# A nanobody against a putative signal transduction protein from Escherichia coli

A phenylalanine sits in a loop near the target's N-terminus, and side chains from the nanobody's CDR1, CDR3 and framework gather around it. The target is a putative signal transduction protein from Escherichia coli, possibly a single domain of it. Every structure here, and every verdict on whether binding goes up, down or nowhere, comes from computation rather than measurement.

Target sequence: MNSCDFRVFLQEFGTTVHLSLPGSVSEKERLLLKLLMQGMSVTEISQYRNRSAKTISHQKKQLFEKLGIQSDITFWRDIFFQYNPEIISATGSNSP

Starting nanobody: QVQLVESGGGSVQAGGSLRLSCAASGKTSEILLVGWFRQAPGKEREGVAALNVYSGSTYYADSVKGRFTVSLDNAKNTVYLQMNSLKPEDTALYYCAALVYDPDGGNMFGLYTYWGQGTQVTVSA

Folding the sequences together gives this model.
Amino acid sequence: MNSCDFRVFLQEFGTTVHLSLPGSVSEKERLLLKLLMQGMSVTEISQYRNRSAKTISHQKKQLFEKLGIQSDITFWRDIFFQYNPEIISATGSNSP
Amino acid sequence: QVQLVESGGGSVQAGGSLRLSCAASGKTSEILLVGWFRQAPGKEREGVAALNVYSGSTYYADSVKGRFTVSLDNAKNTVYLQMNSLKPEDTALYYCAALVYDPDGGNMFGLYTYWGQGTQVTVSA
């Protein structure tokens, strides 16, 4: 089964983590995941991507189904249980 | 809320060893990552080692690889940093930090970092 590499900087901890996602996760879905993991709300993503909030909500629901994420409340637990993010760097002080 | 208390710092000669401890209390079941950071006078704080609490996967800065080992004692909710072959360049204030997920905020982004007060490590030539 194909997979794709996904990297995201968790600004709150100053670390970059790597996940291997299912290959069925599209480039647009990886962007959405990155924005969600960086703390953006659906409303903020809607404005950032110039799409309706309804469209973003639908895309989020489909992304959650692909990733096996049950809900907003379980998001980080499900990510950590299923994809075991690997820490690949820790800068500590060089935030933006 | 999570509270972190470091201990085990002190003075040691180059080539020596120390073991730092970081005892966690509070809502510890929601900790995702733990890490050790250090800051020497006049320098930026830097990441030293980190551990994914779920998988046990570890990270080490290049400057400490092969000399430092991070580990977790689940029964005691305590993270350790074993520091071997210490060098004067390792002199710094060492901090424990934990990335915690708190979903009570009503969105998926209740990620918070809690920091300990720090423990001093001094390595003399």

Residues are numbered sequentially along each chain, not by an antibody scheme. Each variant makes one substitution in the best design so far.

## Around the target's Phe13, Trp76 and Phe80

The binder's Leu111, in CDR3, lies against the target's Glu12 and Trp76. What does Leu111Phe do?

Result: Predicted affinity falls, and leucine stays. The phenylalanine keeps Trp76 but loses Glu12, as does the binder's Leu99, while its Tyr101 gives up contacts with Asp72 and Ile73. The larger ring probably unsettles the surrounding loop.

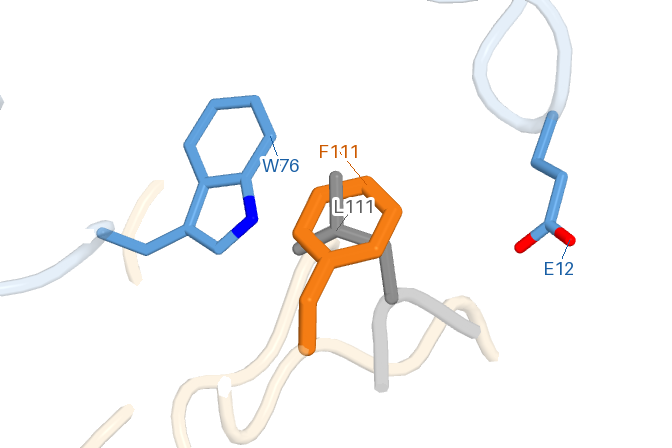
Leu111Phe beside Glu12 and Trp76, with the old side chain in gray, the new one in orange and target residues in blue. Here and below, any dashes link polar atoms that lie close in one sampled model; only those that persist from model to model count as bonds in the text.

At the base of CDR3, Ala97 rests against the target's Phe13. How does Ala97Phe fare?

Result: This variant is expected to be a far weaker binder and is dropped. It cannot be placed on the target with confidence, so its contacts are unknown. A likely explanation is that the new ring claims space that Phe13 needs.

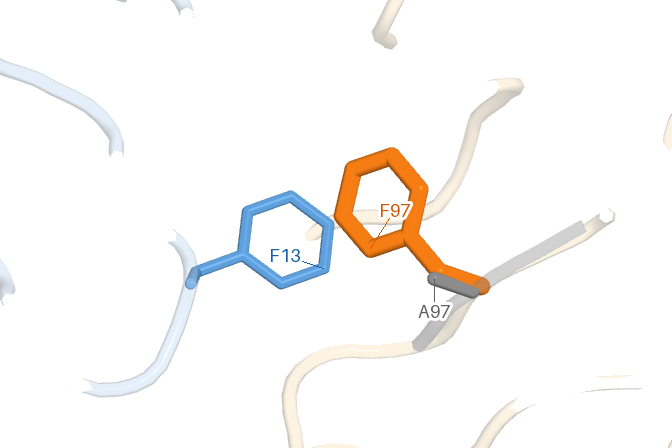
Ala97Phe laid onto the earlier design's pose, with the target's Phe13.

Tyr54 in CDR2 meets the target's Phe80 and Phe81. What follows from Tyr54His?

Result: Predicted binding is about the same, and tyrosine is retained. Histidine holds Phe81 but not Phe80, which suggests that this position need not reach both rings.

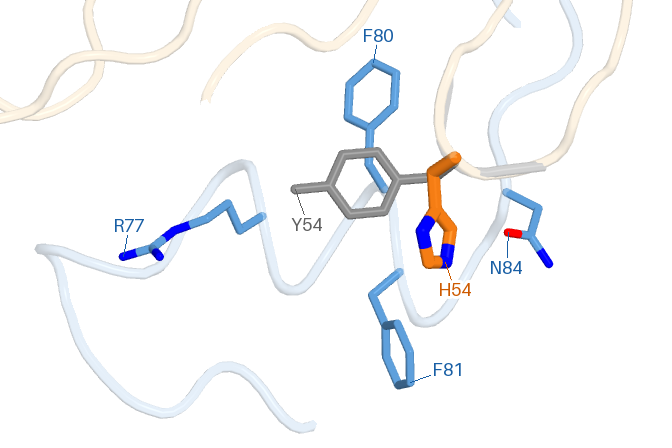
Tyr54His with the target's Arg77, Phe80, Phe81 and Asn84.

Tyr112 in CDR3 only grazes the target's Glu12. What happens when Tyr112Phe removes its hydroxyl?

Result: The two designs are about level by the score, so tyrosine remains. Phenylalanine is just as peripheral. The binder's Thr113 loses a hydrogen bond and its packing with Glu12, apparently at little cost.

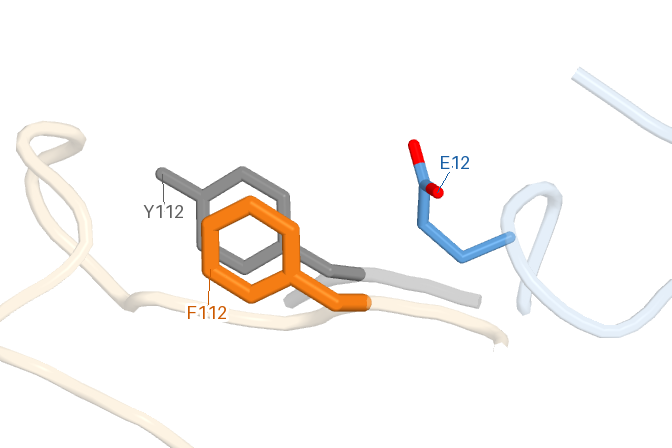
Tyr112Phe near the target's Glu12.

Phe109, also in CDR3, sits against the target's Leu36 and Gly39. What happens when Phe109Tyr adds a hydroxyl?

Result: The substitution is predicted to improve binding and is carried forward. Tyr109 contacts Leu36, Asp72 and Phe75, hydrogen-bonds to Lys60 and Asp72, and bonds through its backbone to Trp76. The binder's Thr113 again loses a bond and packing with Glu12. The gain may come from how the loop settles into this partly polar pocket, and it cannot be assigned to the hydroxyl's bonds alone.

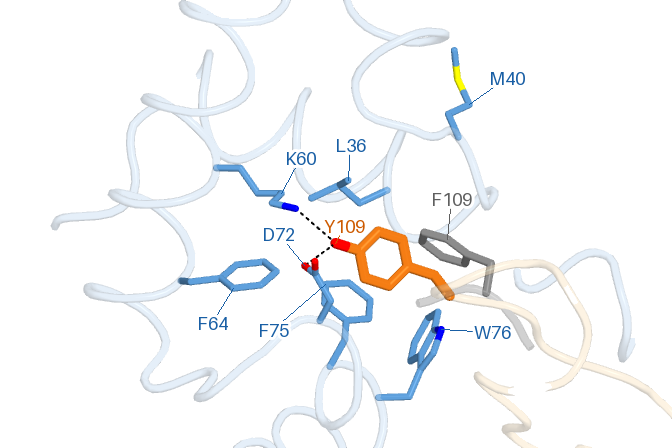
Phe109Tyr among the target's Leu36, Lys60, Phe64, Asp72, Phe75 and Trp76.

## The target's Ile87 strand and the rim at Gly39

Ala50 in CDR2 just brushes the target's Ile87. How does Ala50Tyr compare?

Result: Predicted affinity rises, making this the best design so far. Tyr50 lies against the target's Phe13, Thr15, Ile87 and Ala90. It probably fills a space that alanine leaves open, burying nonpolar surface between Phe13 and the strand.

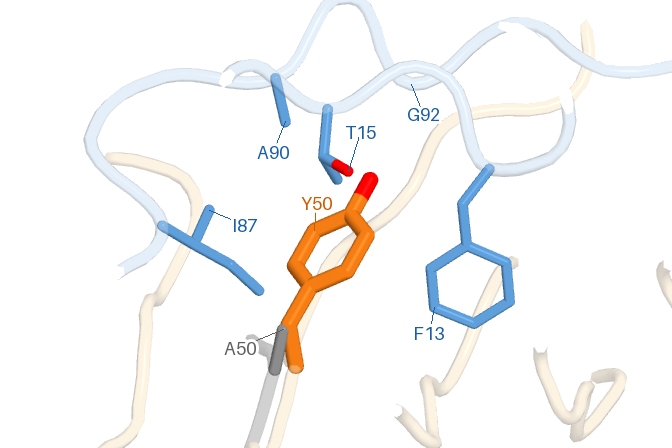
Ala50Tyr with the target's Phe13, Thr15, Ile87, Ala90 and Gly92.

Nearby in CDR2, Asn52 touches the target's Phe80 and hydrogen-bonds to the backbone of Pro85. What comes of Asn52Trp?

Result: The variant is far inferior by the score, and asparagine stays. Tryptophan reaches Val17, Phe80, Pro85 and Ile87, but the hydrogen bond is gone. Although the binder's Tyr54 gains Arg77, its Leu33 loses Phe80, its Ser55 loses Asn84, and its Tyr101 loses a bond to Ile73. The bulky ring seems to sacrifice a well-placed polar bond while displacing its neighbours.

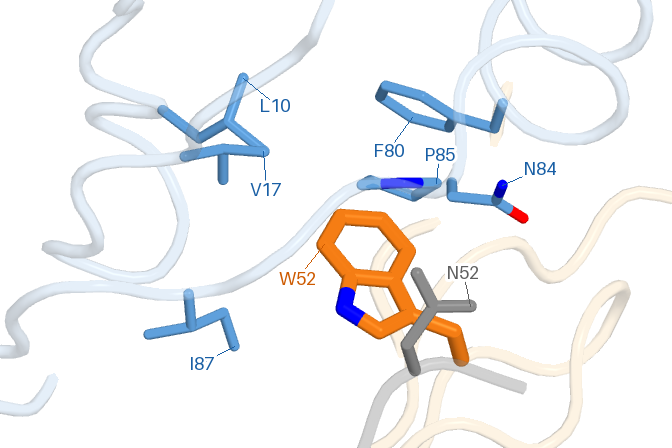
Asn52Trp with the target's Val17, Phe80, Asn84, Pro85 and Ile87.

Gly110 in CDR3 has no consistent contact with the target. What is the effect of Gly110Lys?

Result: This variant is expected to be a stronger binder and becomes the best design so far. The lysine only skims Glu12, Gly39 and Trp76. Elsewhere, the binder's Tyr54 gains Arg77, its Ser55 bonds to Asn84 and its Leu111 reaches Leu10, while its Tyr101 lets go of Asp72 and Ile73. The lysine's own contacts do not explain the gain; replacing a flexible glycine may steady the loop.

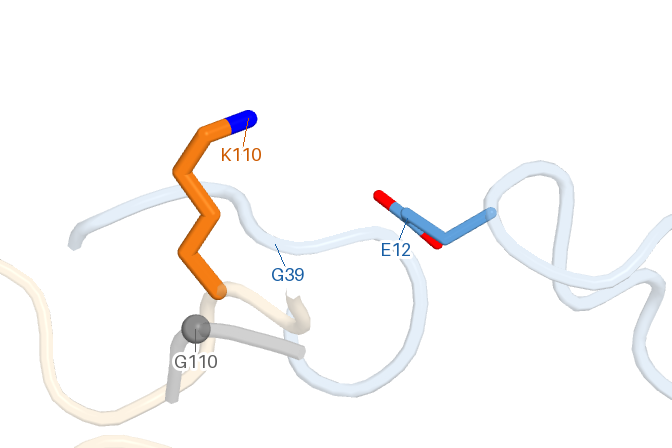
Gly110Lys near the target's Glu12 and Gly39.

Tyr59 in CDR2 lies along the target's strand, touching Ile87, Ile88, Ser89 and Ala90. Where does Tyr59Val lead?

Result: It is predicted to impair binding and is set aside. Valine manages only a glancing contact with Ile87, and is presumably too short to cover the strand as a flat ring does.

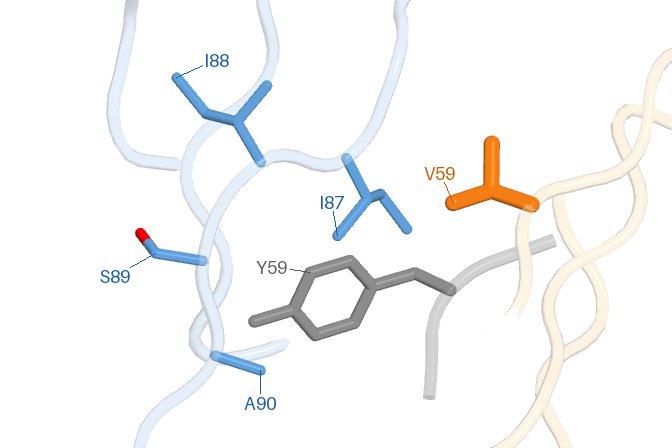
Tyr59Val beside the target's Ile87, Ile88, Ser89 and Ala90.

The binder's Tyr50 now spans the target's Phe13, Thr15, Ile87 and Ala90. What about Tyr50Asn?

Result: Predicted affinity falls sharply, so tyrosine is kept. Asparagine touches only Ile87. The binder's Leu111 also loses Leu10, while its Trp115 picks up Pro96. With both alanine and asparagine behind tyrosine, this space appears to suit a large side chain with a broad nonpolar face.

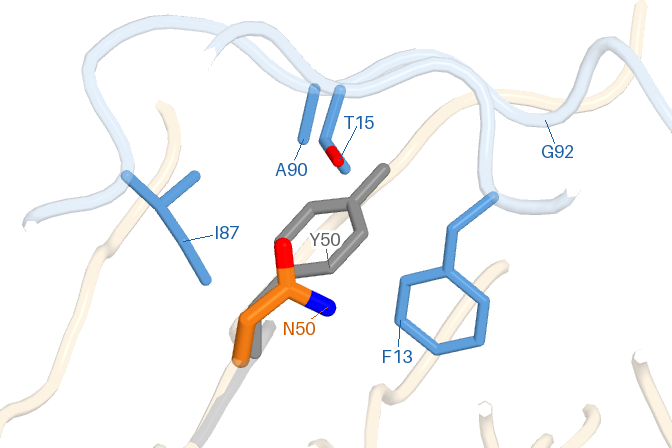
Tyr50Asn with the target's Phe13, Thr15, Ile87, Ala90 and Gly92.

Ser55 in CDR2 hydrogen-bonds to the target's Asn84. How does the design respond to Ser55Glu?

Result: A weaker binder is expected, and serine remains. Glutamate keeps the bond and also presses against Asn84, while the binder's Trp115 gains Pro96 and its Leu111 loses Leu10. These contacts give no clear cause, though partly burying a charge beside a neutral partner could be costly.

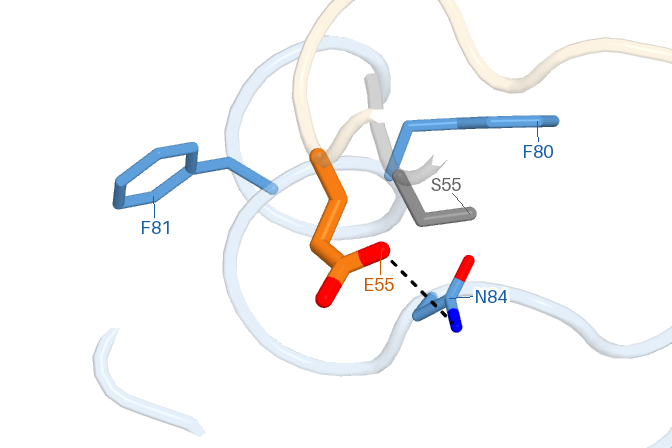
Ser55Glu with the target's Phe80, Phe81 and Asn84.

Leu33 in CDR1 nestles among the target's Phe13, Phe80 and Ile87. What does its isomer do in Leu33Ile?

Result: Predicted affinity hardly moves, and leucine is retained. Isoleucine meets the same residues, so this hydrophobic cluster seems to accept either branching pattern.

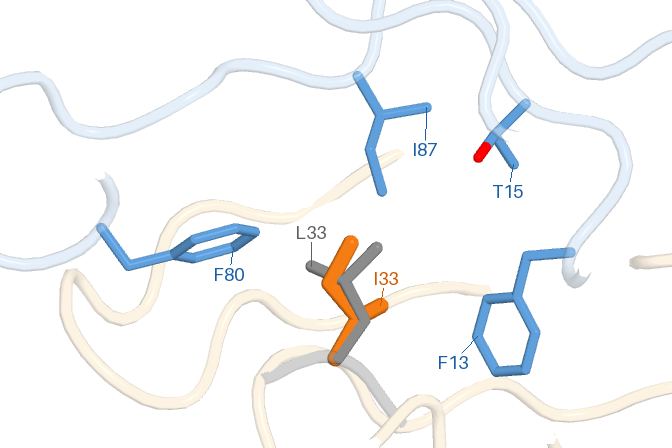
Leu33Ile among the target's Phe13, Thr15, Phe80 and Ile87.

## CDR3 and the target's Asp72 helix

In the starting design, CDR3's Met108 reaches the pocket lined by the target's Leu36, Phe64 and Phe75. In the best design so far, Tyr109 is there and Met108 rests on Asp72 and Ile73. What does Met108His bring?

Result: The variant is comparable by the score, and methionine stays. Histidine rests on the same residues, suggesting that this surface does not need methionine's flexible, nonpolar chain.

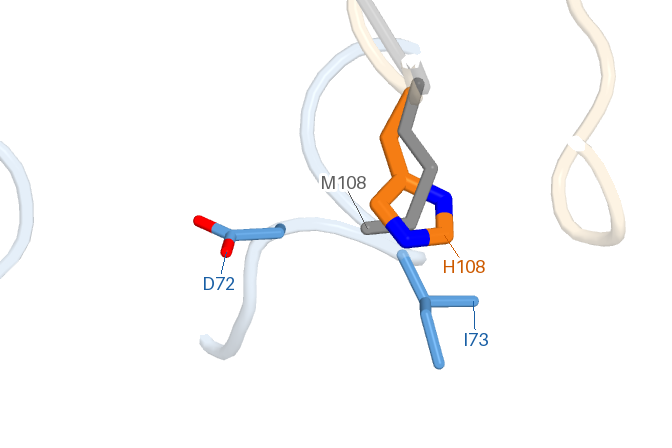
Met108His beside the target's Asp72 and Ile73.

Proline restricts the backbone as well as changing the side chain. With Met108 still against the target's Asp72 and Ile73, how does Met108Pro fare?

Result: Binding is predicted to be about as strong as before, and the substitution is not adopted. Proline keeps both contacts, although the binder's Leu111 loses Leu10. The loop evidently can accommodate quite different residues here.

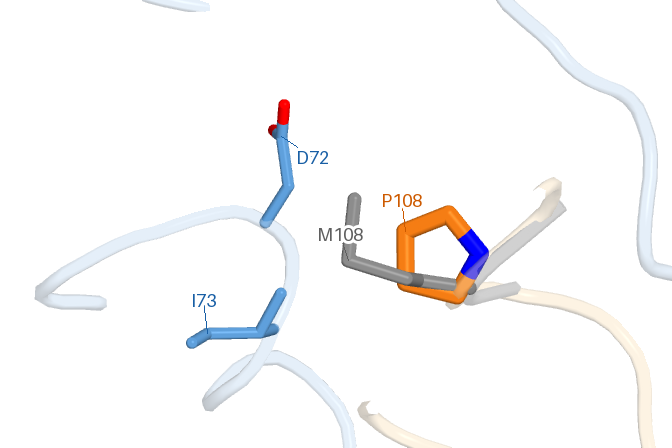
Met108Pro beside the target's Asp72 and Ile73.

The binder's Tyr109 now contacts the target's Leu36, Gly39, Phe64, Asp72 and Phe75, with side-chain hydrogen bonds to Lys60 and Asp72 and a backbone bond to Trp76. What happens on reversing the earlier substitution with Tyr109Phe?

Result: Predicted affinity is essentially unchanged, and tyrosine stays. Phenylalanine loses the side-chain bonds but keeps the packing and the backbone bond; the binder's Leu111 loses Leu10. In this background, the seated ring seems to matter more than its hydroxyl. Tyr50 and Lys110 have arrived since the earlier comparison, so the hydroxyl's value may depend on context.

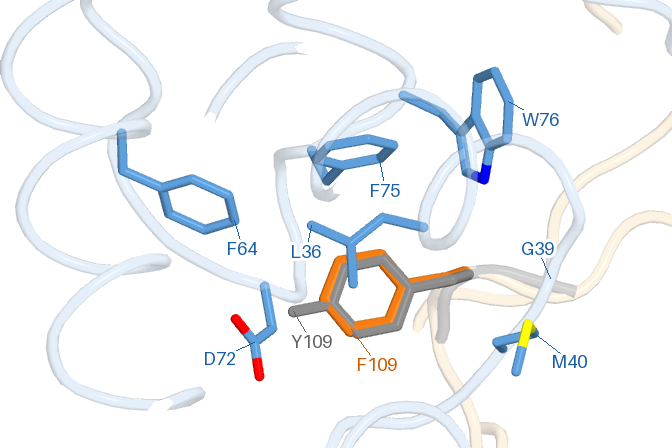
Tyr109Phe among the target's Leu36, Gly39, Phe64, Asp72, Phe75 and Trp76.

The binder's Lys110 lightly touches the target's Glu12, Gly39 and Trp76. What does reversing its charge with Lys110Glu do?

Result: Neither design is clearly superior by the score, so lysine is kept. Glutamate lies against Gly39, and the binder's Thr113 gains hydrogen bonds to Glu12 while its Leu111 loses Leu10 and Glu12. That opposite charges fare alike supports the idea that the earlier gain comes from replacing glycine.

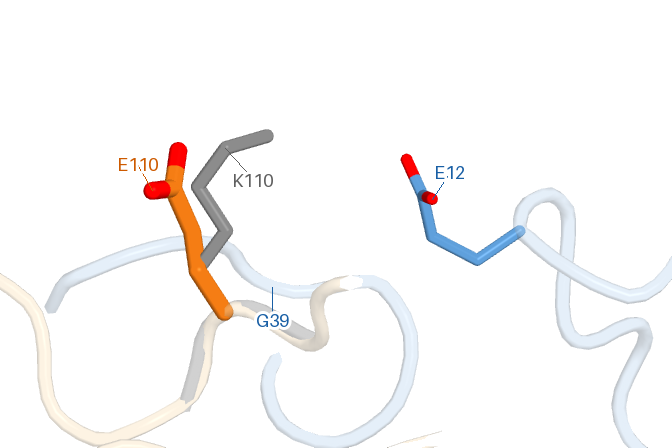
Lys110Glu near the target's Glu12 and Gly39.

Tyr101 in CDR3 now leans on the target's Trp76 alone. What is the outcome of Tyr101Arg?

Result: The substitution is predicted to impair binding and is left out. Arginine keeps Trp76 and bonds to the backbone of Ile73, but the binder's Ser55 loses its bond to Asn84 and its Leu111 loses Leu10. An aromatic ring may be the better partner for Trp76, and a positive charge may sit poorly near the target's Arg77.

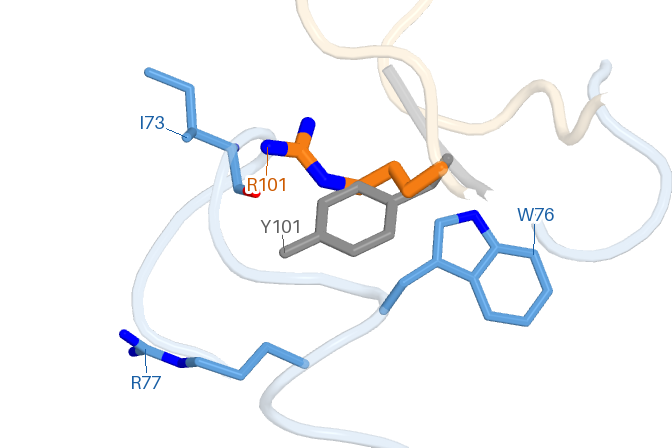
Tyr101Arg with the target's Ile73, Trp76 and Arg77.

## The whole interface

The best design overall carries Phe109Tyr, Ala50Tyr and Gly110Lys. It is expected to be a far stronger binder than the starting nanobody, and its interface is modelled with confidence.

Final nanobody: QVQLVESGGGSVQAGGSLRLSCAASGKTSEILLVGWFRQAPGKEREGVAYLNVYSGSTYYADSVKGRFTVSLDNAKNTVYLQMNSLKPEDTALYYCAALVYDPDGGNMYKLYTYWGQGTQVTVSA

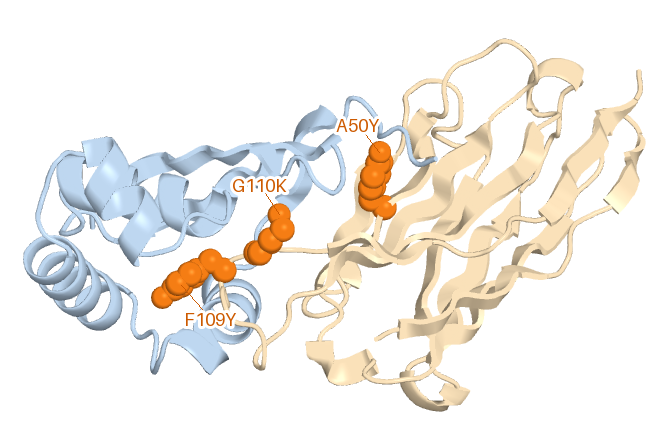
The final complex, with the target in pale blue, the binder in pale orange and the side chains that differ from the start as orange spheres.

What, then, does this target want? The predictions favor broad nonpolar cover over its Phe13, Phe80 and Ile87 strand. On the binder, that means large rings at positions 50 and 59, where tyrosine serves, with leucine or isoleucine at 33 and a small residue at 97 to leave room for Phe13. Beside this patch, they favor the compact, neutral Asn52 and Ser55, which hydrogen-bond to the target's Pro85 backbone and Asn84.

On the helical side, they favor an aromatic ring at binder position 109, seated among the target's Leu36, Phe64 and Phe75, with its hydroxyl dispensable in the final background. The binder's Tyr101 and Leu111 suit the target's Trp76, and position 110 does better with lysine than glycine, with glutamate about equal to lysine. Binder positions 54, 108 and 112 tolerate the substitutions tried.

The predictions disfavor bulky rings at binder positions 52, 97 and 111, small side chains at 50 and 59, glutamate at 55 and arginine at 101. Added bulk appears to pay where it fills open space, as at 50, and to cost where a smaller residue already fits.